# Side-chain replacements in a minibinder for a DNA transformation protein

The target is a DNA transformation protein from Pseudomonadota, or possibly one domain of it. Its site spans strands and loops rich in methionine and aromatic residues, bordered by lysines and arginines.

Target sequence: MSQFVEFLHEVFAEFGAIRSRRMFGGHGIYHDDLMFGLVADDQLFMKTDPTSLPEFVAAGCVPFEFDKDGKKMKMPYYLAPEEIYDDPERASYWANLSYSSALRSAAKQPSRRKKRN

Starting binder, 93 residues: QYNSPSPIQAAKYIFIFVSDVLSQRYGLSPYGFDDEKLLKLIMKIIAENKEVRDLFDELLKIGGEDYELFDEFINKLVDEIEKSPELKDVILN

In silico complex, binder last:
Amino acid sequence: MSQFVEFLHEVFAEFGAIRSRRMFGGHGIYHDDLMFGLVADDQLFMKTDPTSLPEFVAAGCVPFEFDKDGKKMKMPYYLAPEEIYDDPERASYWANLSYSSALRSAAKQPSRRKKRN
Amino acid sequence: QYNSPSPIQAAKYIFIFVSDVLSQRYGLSPYGFDDEKLLKLIMKIIAENKEVRDLFDELLKIGGEDYELFDEFINKLVDEIEKSPELKDVILN
């Protein structure tokens, strides 16, 4: 278990409970079983969408990128603002912004789960 | 920093987004999947499905600033996973 990932529980204490899941490429960071963050190489990237993105850009945050065969692919996850590590209330603000992006994304998904009729 | 990962690392990041969408669609916890089987299925579909590959290549070309294209890629990939007979082996009961 990465010490950085364990530290995120403290960082987001004012936001609420989080869970981490190690996967092949890093750690998914979840609240209420909904992913709002991604940890790669001990850096936290926070989920964005068109609604939340302007605040991340205004804060000077950069997107998570990776190269494949000389081409770059950007993901809708932006490096967390440094202030979250020393300010739990600001960490909660940014986590809620990313969690709201995750909620909007989830609302677009069709349900495959059958309801009891 | 966020230095460029290997091609295998790229597939592993795609896995994370696919598993999240599957969790949303099926109401599953983050632990509701066989990770190895899901990764293998993802890699198979990207290798074999032209429409999925075309979307992936388009994302690489534009540099990923199109959130709708990214969502389209991930959702199309999940749609193809749902058509696969292997889906029953990927989802843990």

All structures and binding effects described here are computed, not measured. Each variant is made from, and compared with, the working design, meaning the best binder so far.

## 1. Gln1→Ser

The binder's Gln1 has no stable contact with the target. Does a smaller serine matter?

Prediction: Affinity is about the same, and the working design stays. Serine finds no lasting partner either.

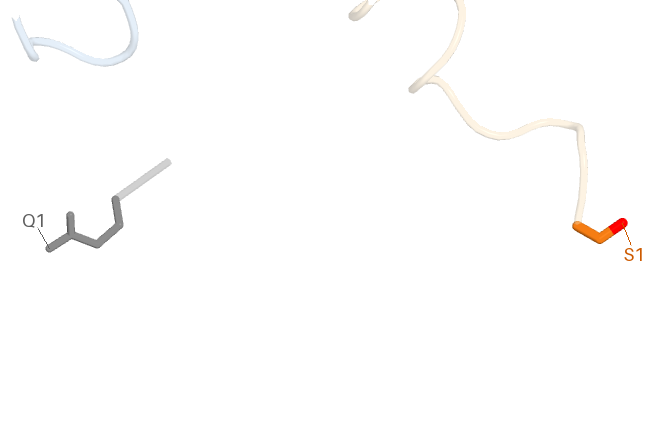
Gln1→Ser, old binder overlaid on the new pose, with the old side chain gray and the new orange; target residues, otherwise blue, are too distant to appear. The close-ups each come from a single predicted structure, whose polar contacts are dashed; the text follows the consensus of the predictions, so the two can differ.

## 2. Tyr31→Ala and Glu65→Asp

Binder Tyr31 hydrogen-bonds to the target's Ser20 backbone and lies against its Arg21, while binder Glu65 forms a salt bridge with target Lys74. What if both shrink?

Prediction: The pair is computed to be neutral and is not kept. Alanine loses tyrosine's contacts, and aspartate only grazes target Lys74 and Tyr78. New contacts elsewhere, including a hydrogen bond from binder Gln24 to the target's Ala106 backbone, may compensate.

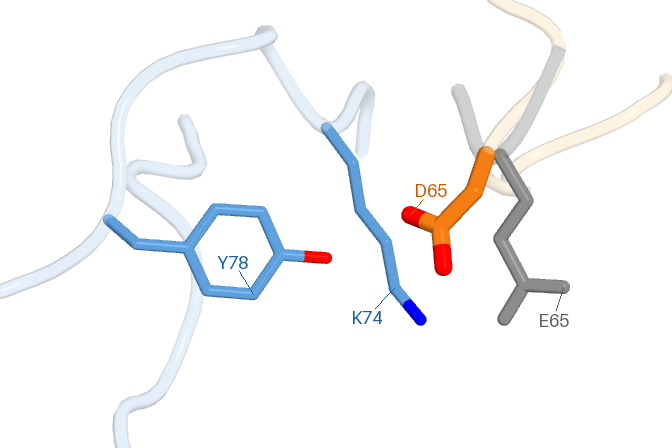
Glu65→Asp with target Lys74 and Tyr78.

## 3. Lys12→Glu

Lys12, in the binder's first helix, rests against target Phe24. What does reversing its charge do?

Prediction: Modelled affinity hardly moves, so lysine stays. Glutamate meets the same ring, suggesting that this contact depends on the side chain's carbons more than its charge.

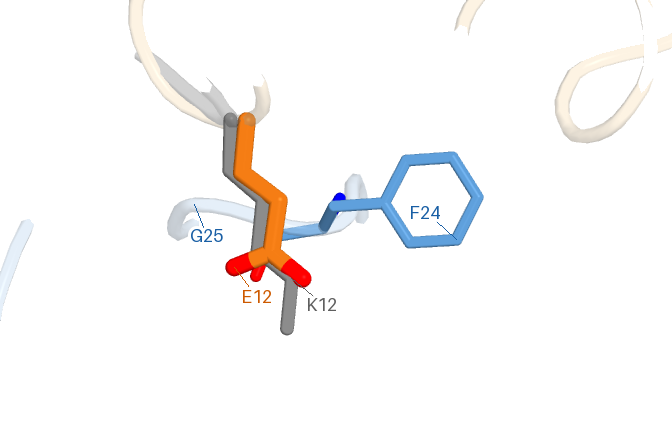
Lys12→Glu with target Phe24 and Gly25.

## 4. Phe15→Gln

On the same binder helix, Phe15 contacts target Met23 and Phe24. How does polar glutamine fare?

Prediction: This is a predicted gain, and Gln15 enters the working design. It only brushes target Phe24, but binder Ser19 now hydrogen-bonds to target Arg21, and binder Ile16 and Asp20 reach target Leu38 and Met35, respectively. Removing the ring may let the helix settle better.

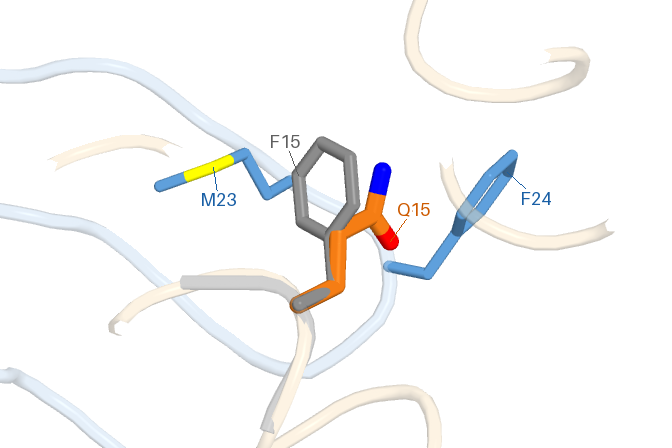
Phe15→Gln with target Met23 and Phe24.

## 5. Tyr26→Trp

Tyr26, late in the binder's first helix, lies against target Arg112. Does a larger ring make a difference?

Prediction: The model finds little difference, and tyrosine remains. Tryptophan contacts the same arginine without adding a partner, while binder Ser19 loses its hydrogen bond to target Arg21.

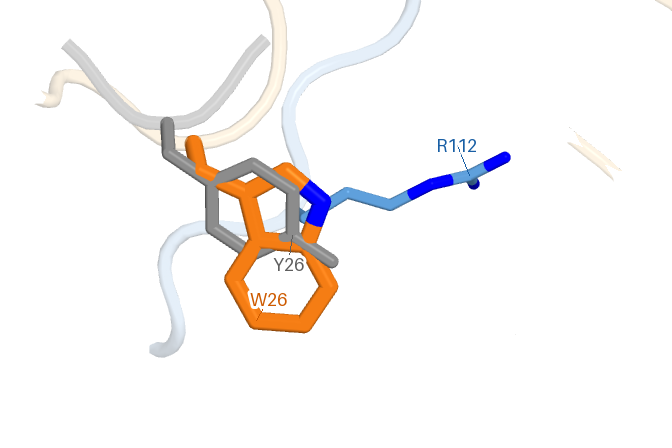
Tyr26→Trp with target Arg112.

## 6. Pro5→Tyr

In the working design, Pro5 sits early in the first helix without a persistent target contact. What does tyrosine do here?

Prediction: Computed affinity stays level, so proline is retained. Tyrosine reaches target Phe66, Lys68 and Lys71; the contacts do not explain why this brings no benefit.

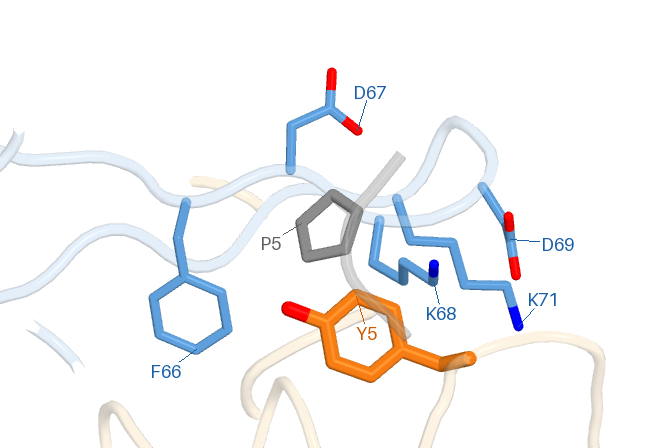
Pro5→Tyr, old binder overlaid on the new pose, with target Phe66, Lys68 and Lys71.

## 7. Asn3→Arg

The binder's loop residue Asn3 has no regular partner on the target. Does a long, positive side chain change things?

Prediction: Binding is about as likely by the model, and the replacement is dropped. Arginine skims target Asp69, probably too loosely for the opposite charges to count.

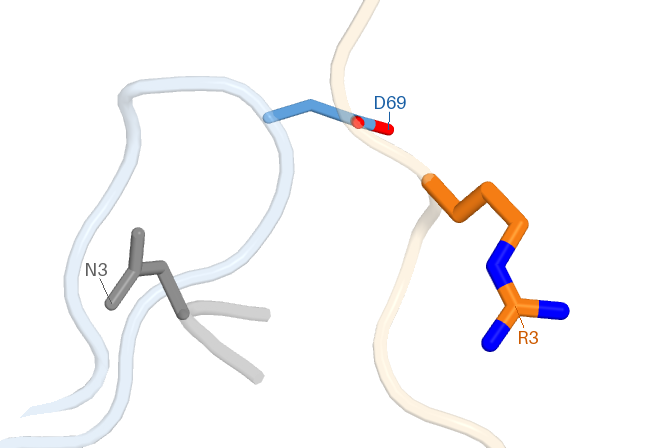
Asn3→Arg, old binder overlaid on the new pose, with target Asp69.

## 8. Glu65→Trp

From a binder loop, Glu65 pairs with the positive charge of target Lys74. What happens with tryptophan?

Prediction: Predicted affinity is lower, so glutamate stays. Tryptophan forms no salt bridge and scarcely meets the lysine. Since the aspartate variant also lost that bridge without a net penalty, the cause may be added bulk or the missing negative charge.

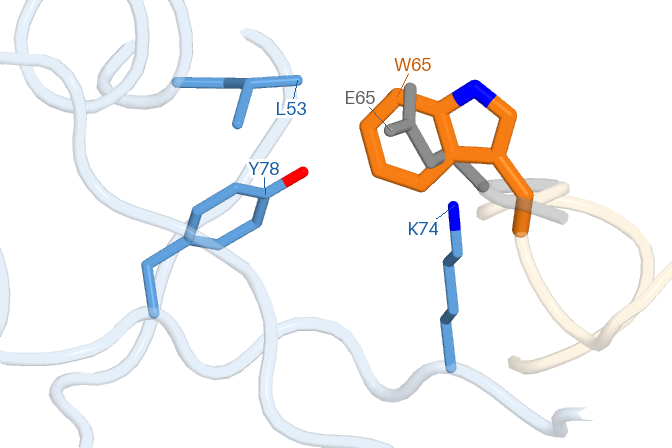
Glu65→Trp with target Leu53, Lys74 and Tyr78.

## 9. Phe17→Val

Phe17, in the binder's first helix, sits among target Met35, Met75 and Tyr77. How does a smaller hydrophobic residue compare?

Prediction: A large predicted gain puts Val17 in the working design. Valine keeps only the contact with target Tyr77, but binder Asp20 now hydrogen-bonds to the target's Met35 backbone. Binder Ser4 and Glu36 also reach target Asp67 and Phe24, respectively. The bulky ring may have held neighboring groups away from their partners.

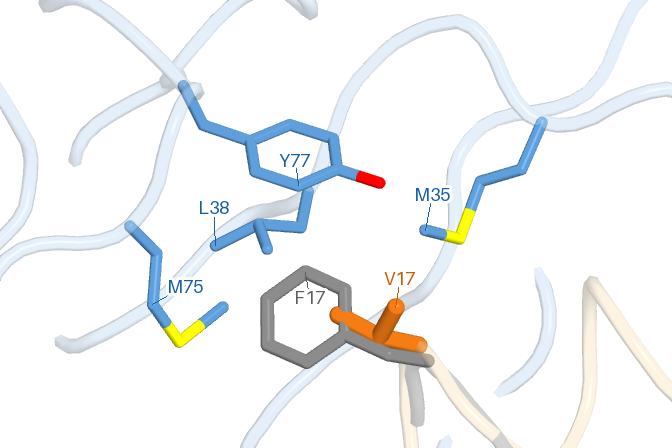
Phe17→Val with target Met35, Leu38, Met75 and Tyr77.

## 10. Tyr26→Gln

Binder Tyr26 still leans on target Arg112. What follows if a flexible amide replaces its ring?

Prediction: No clear gain or loss is computed, leaving the working design unchanged. Glutamine makes only glancing contact with the arginine, and binder Arg25 loses its backbone hydrogen bond there. These contacts appear to contribute little.

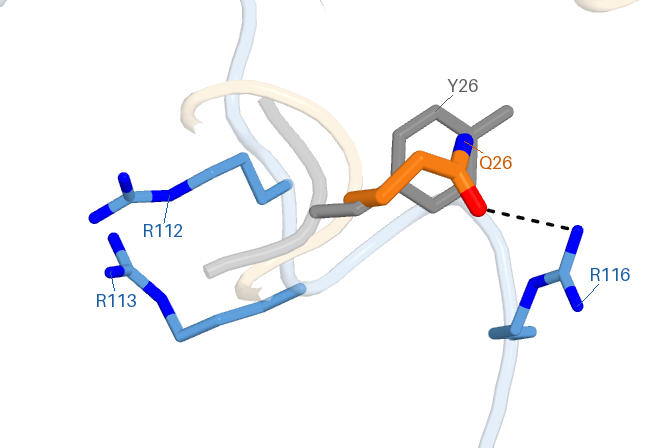
Tyr26→Gln with target Arg112, Arg113 and Arg116.

## 11. Gln24→Asp

Gln24, in the binder's first helix, fits against target Leu34, Ala106 and Gln109. How does a shorter, acidic residue do?

Prediction: The replacement is computed to be unfavorable and is set aside. Aspartate reaches only target Ala106. Binder Asp20 loses its hydrogen bond to the target backbone, and binder Val17 leaves target Tyr77. Shorter reach, or repulsion from binder Asp20 one turn away, could be responsible.

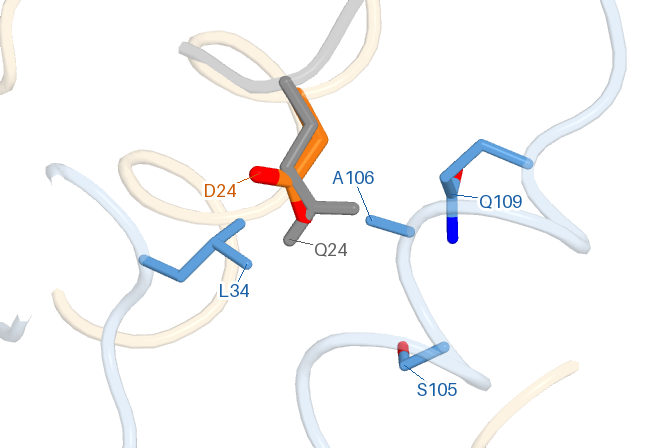
Gln24→Asp with target Leu34, Ser105, Ala106 and Gln109.

## 12. Phe70→Asn and Phe73→Val

In the binder's fourth helix, Phe70 contacts target Met73, Met75 and Pro76, and binder Phe73 also meets target Met73. What if both rings go?

Prediction: Modelled affinity is similar, and neither replacement is adopted. Both new residues lack stable target contacts, but the pose shifts. Binder Leu69 reaches target Met73, and binder Tyr67 makes a backbone hydrogen bond with target Lys74, perhaps offsetting the losses.

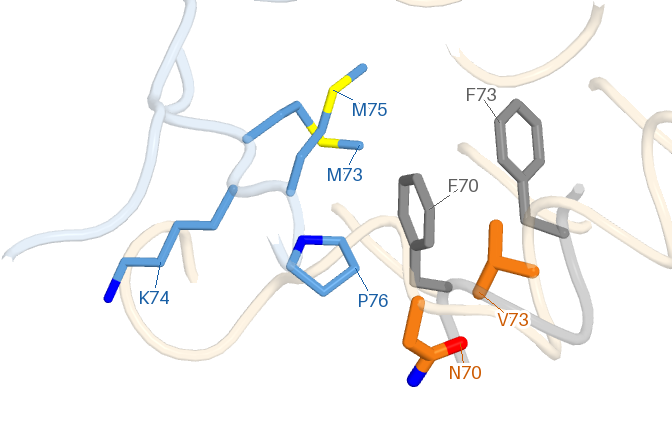
Phe70→Asn and Phe73→Val with target Met73, Lys74, Met75 and Pro76.

## 13. Pro7→Phe and Ser19→Val

Along the first helix, binder Pro7 touches target Lys68, and binder Ser19 hydrogen-bonds to target Arg21. What do phenylalanine and valine bring?

Prediction: Predicted affinity is higher, and both join the working design. Phenylalanine lies against target Lys68, valine trades the hydrogen bond for contact with target Met23, and binder Ser6 gains a hydrogen bond to target Asp69. Better nonpolar packing is plausible, though neither replacement can be credited alone.

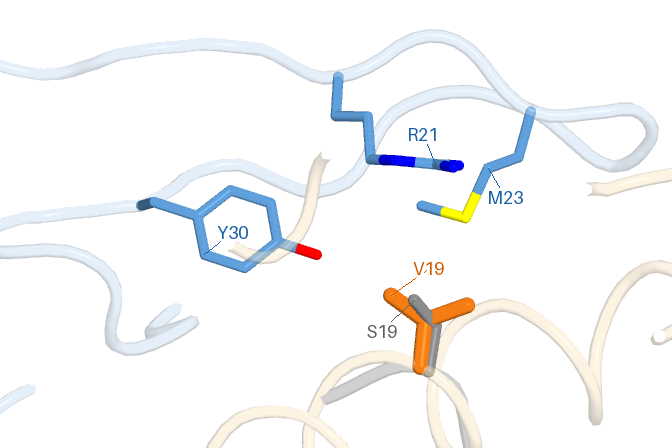
Ser19→Val with target Arg21, Met23 and Tyr30.

## 14. Tyr26→Gln

Binder Tyr26 remains against target Arg112. Does glutamine behave differently in the present working design?

Prediction: It is again computed to be neutral, and tyrosine stays. Glutamine now grazes target Lys114, further suggesting that the ring is dispensable.

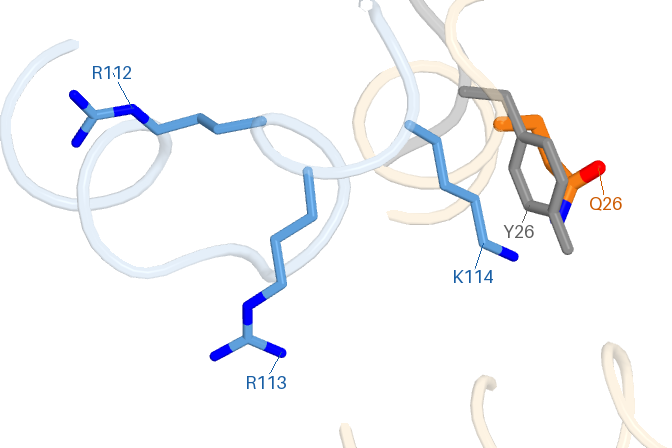
Tyr26→Gln with target Arg112, Arg113 and Lys114.

## 15. Ser6→Arg and Tyr13→Gly

In the first helix, binder Ser6 hydrogen-bonds to target Asp69, and binder Tyr13 nestles against target Gly25, Phe64 and Phe66. What comes of replacing both?

Prediction: This variant is less likely to bind, by the model, and is not kept. Arginine gives up the hydrogen bond and lies against target Lys68, while glycine hardly reaches target Met75. Lost aromatic packing, glycine's tendency to loosen helices and neighboring positive charges could each contribute.

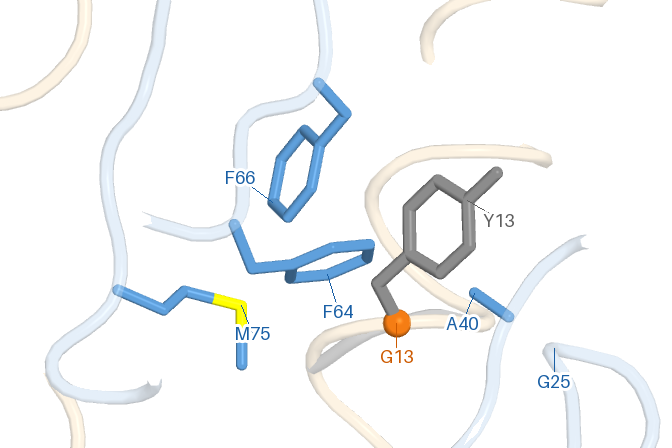
Tyr13→Gly with target Gly25, Ala40, Phe64, Phe66 and Met75.

## 16. Gln1→Ser

The binder's Gln1 now lightly touches target Lys68 and Asp69. Does serine matter in this setting?

Prediction: Computed affinity is essentially unchanged, so glutamine remains. The new residue hydrogen-bonds to both through its backbone, but bonds at a flexible terminus may be worth little in competition with water.

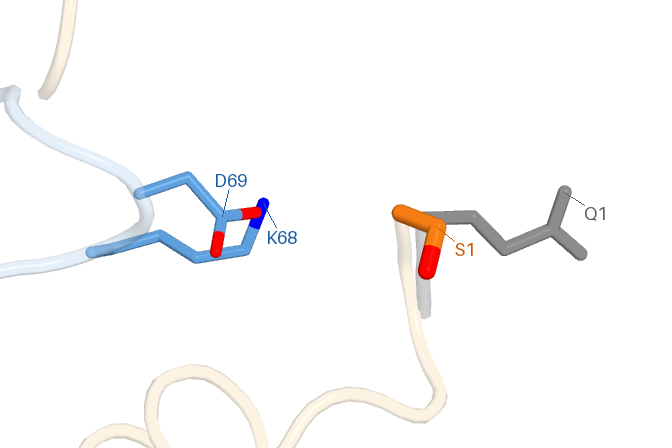
Gln1→Ser with target Lys68 and Asp69.

## What this target wants from a binder

The best design overall is variant 13, carrying Pro7→Phe, Phe15→Gln, Phe17→Val and Ser19→Val. Its predicted affinity is far higher than the starting binder's, and its interface is modelled with confidence.

Final sequence: QYNSPSFIQAAKYIQIVVVDVLSQRYGLSPYGFDDEKLLKLIMKIIAENKEVRDLFDELLKIGGEDYELFDEFINKLVDEIEKSPELKDVILN

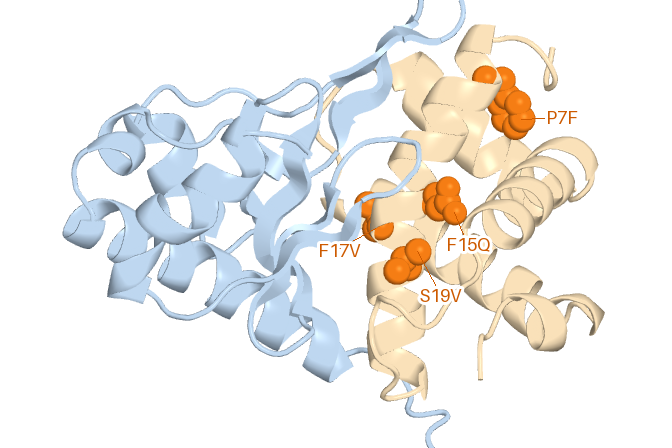
The final complex, target pale blue and binder pale orange, with side chains that differ from the start as orange spheres.

The predictions favor a first helix that fits without excess bulk: valine at binder position 17 and glutamine at 15, rather than phenylalanines. They also favor binder Phe7 and Val19, tested only together. On that helix, Ile16 covers target Met23, Met35 and Leu38, and binder Asp20 hydrogen-bonds to the target backbone. Elsewhere, binder Asp35 and Glu82 form salt bridges with target Arg21 and Arg112, and binder Phe56, Leu59 and Leu60 surround target Met73. None of these supporting residues is varied here.

The model favors keeping glutamine at binder position 24, an acidic residue at 65, and aromatic Tyr13 together with small, polar Ser6. It disfavors aspartate at 24, tryptophan at 65, and arginine at 6 combined with glycine at 13. Binder positions 1, 3, 5, 12 and 26 tolerate the replacements tried, and extra contacts there bring no predicted gain.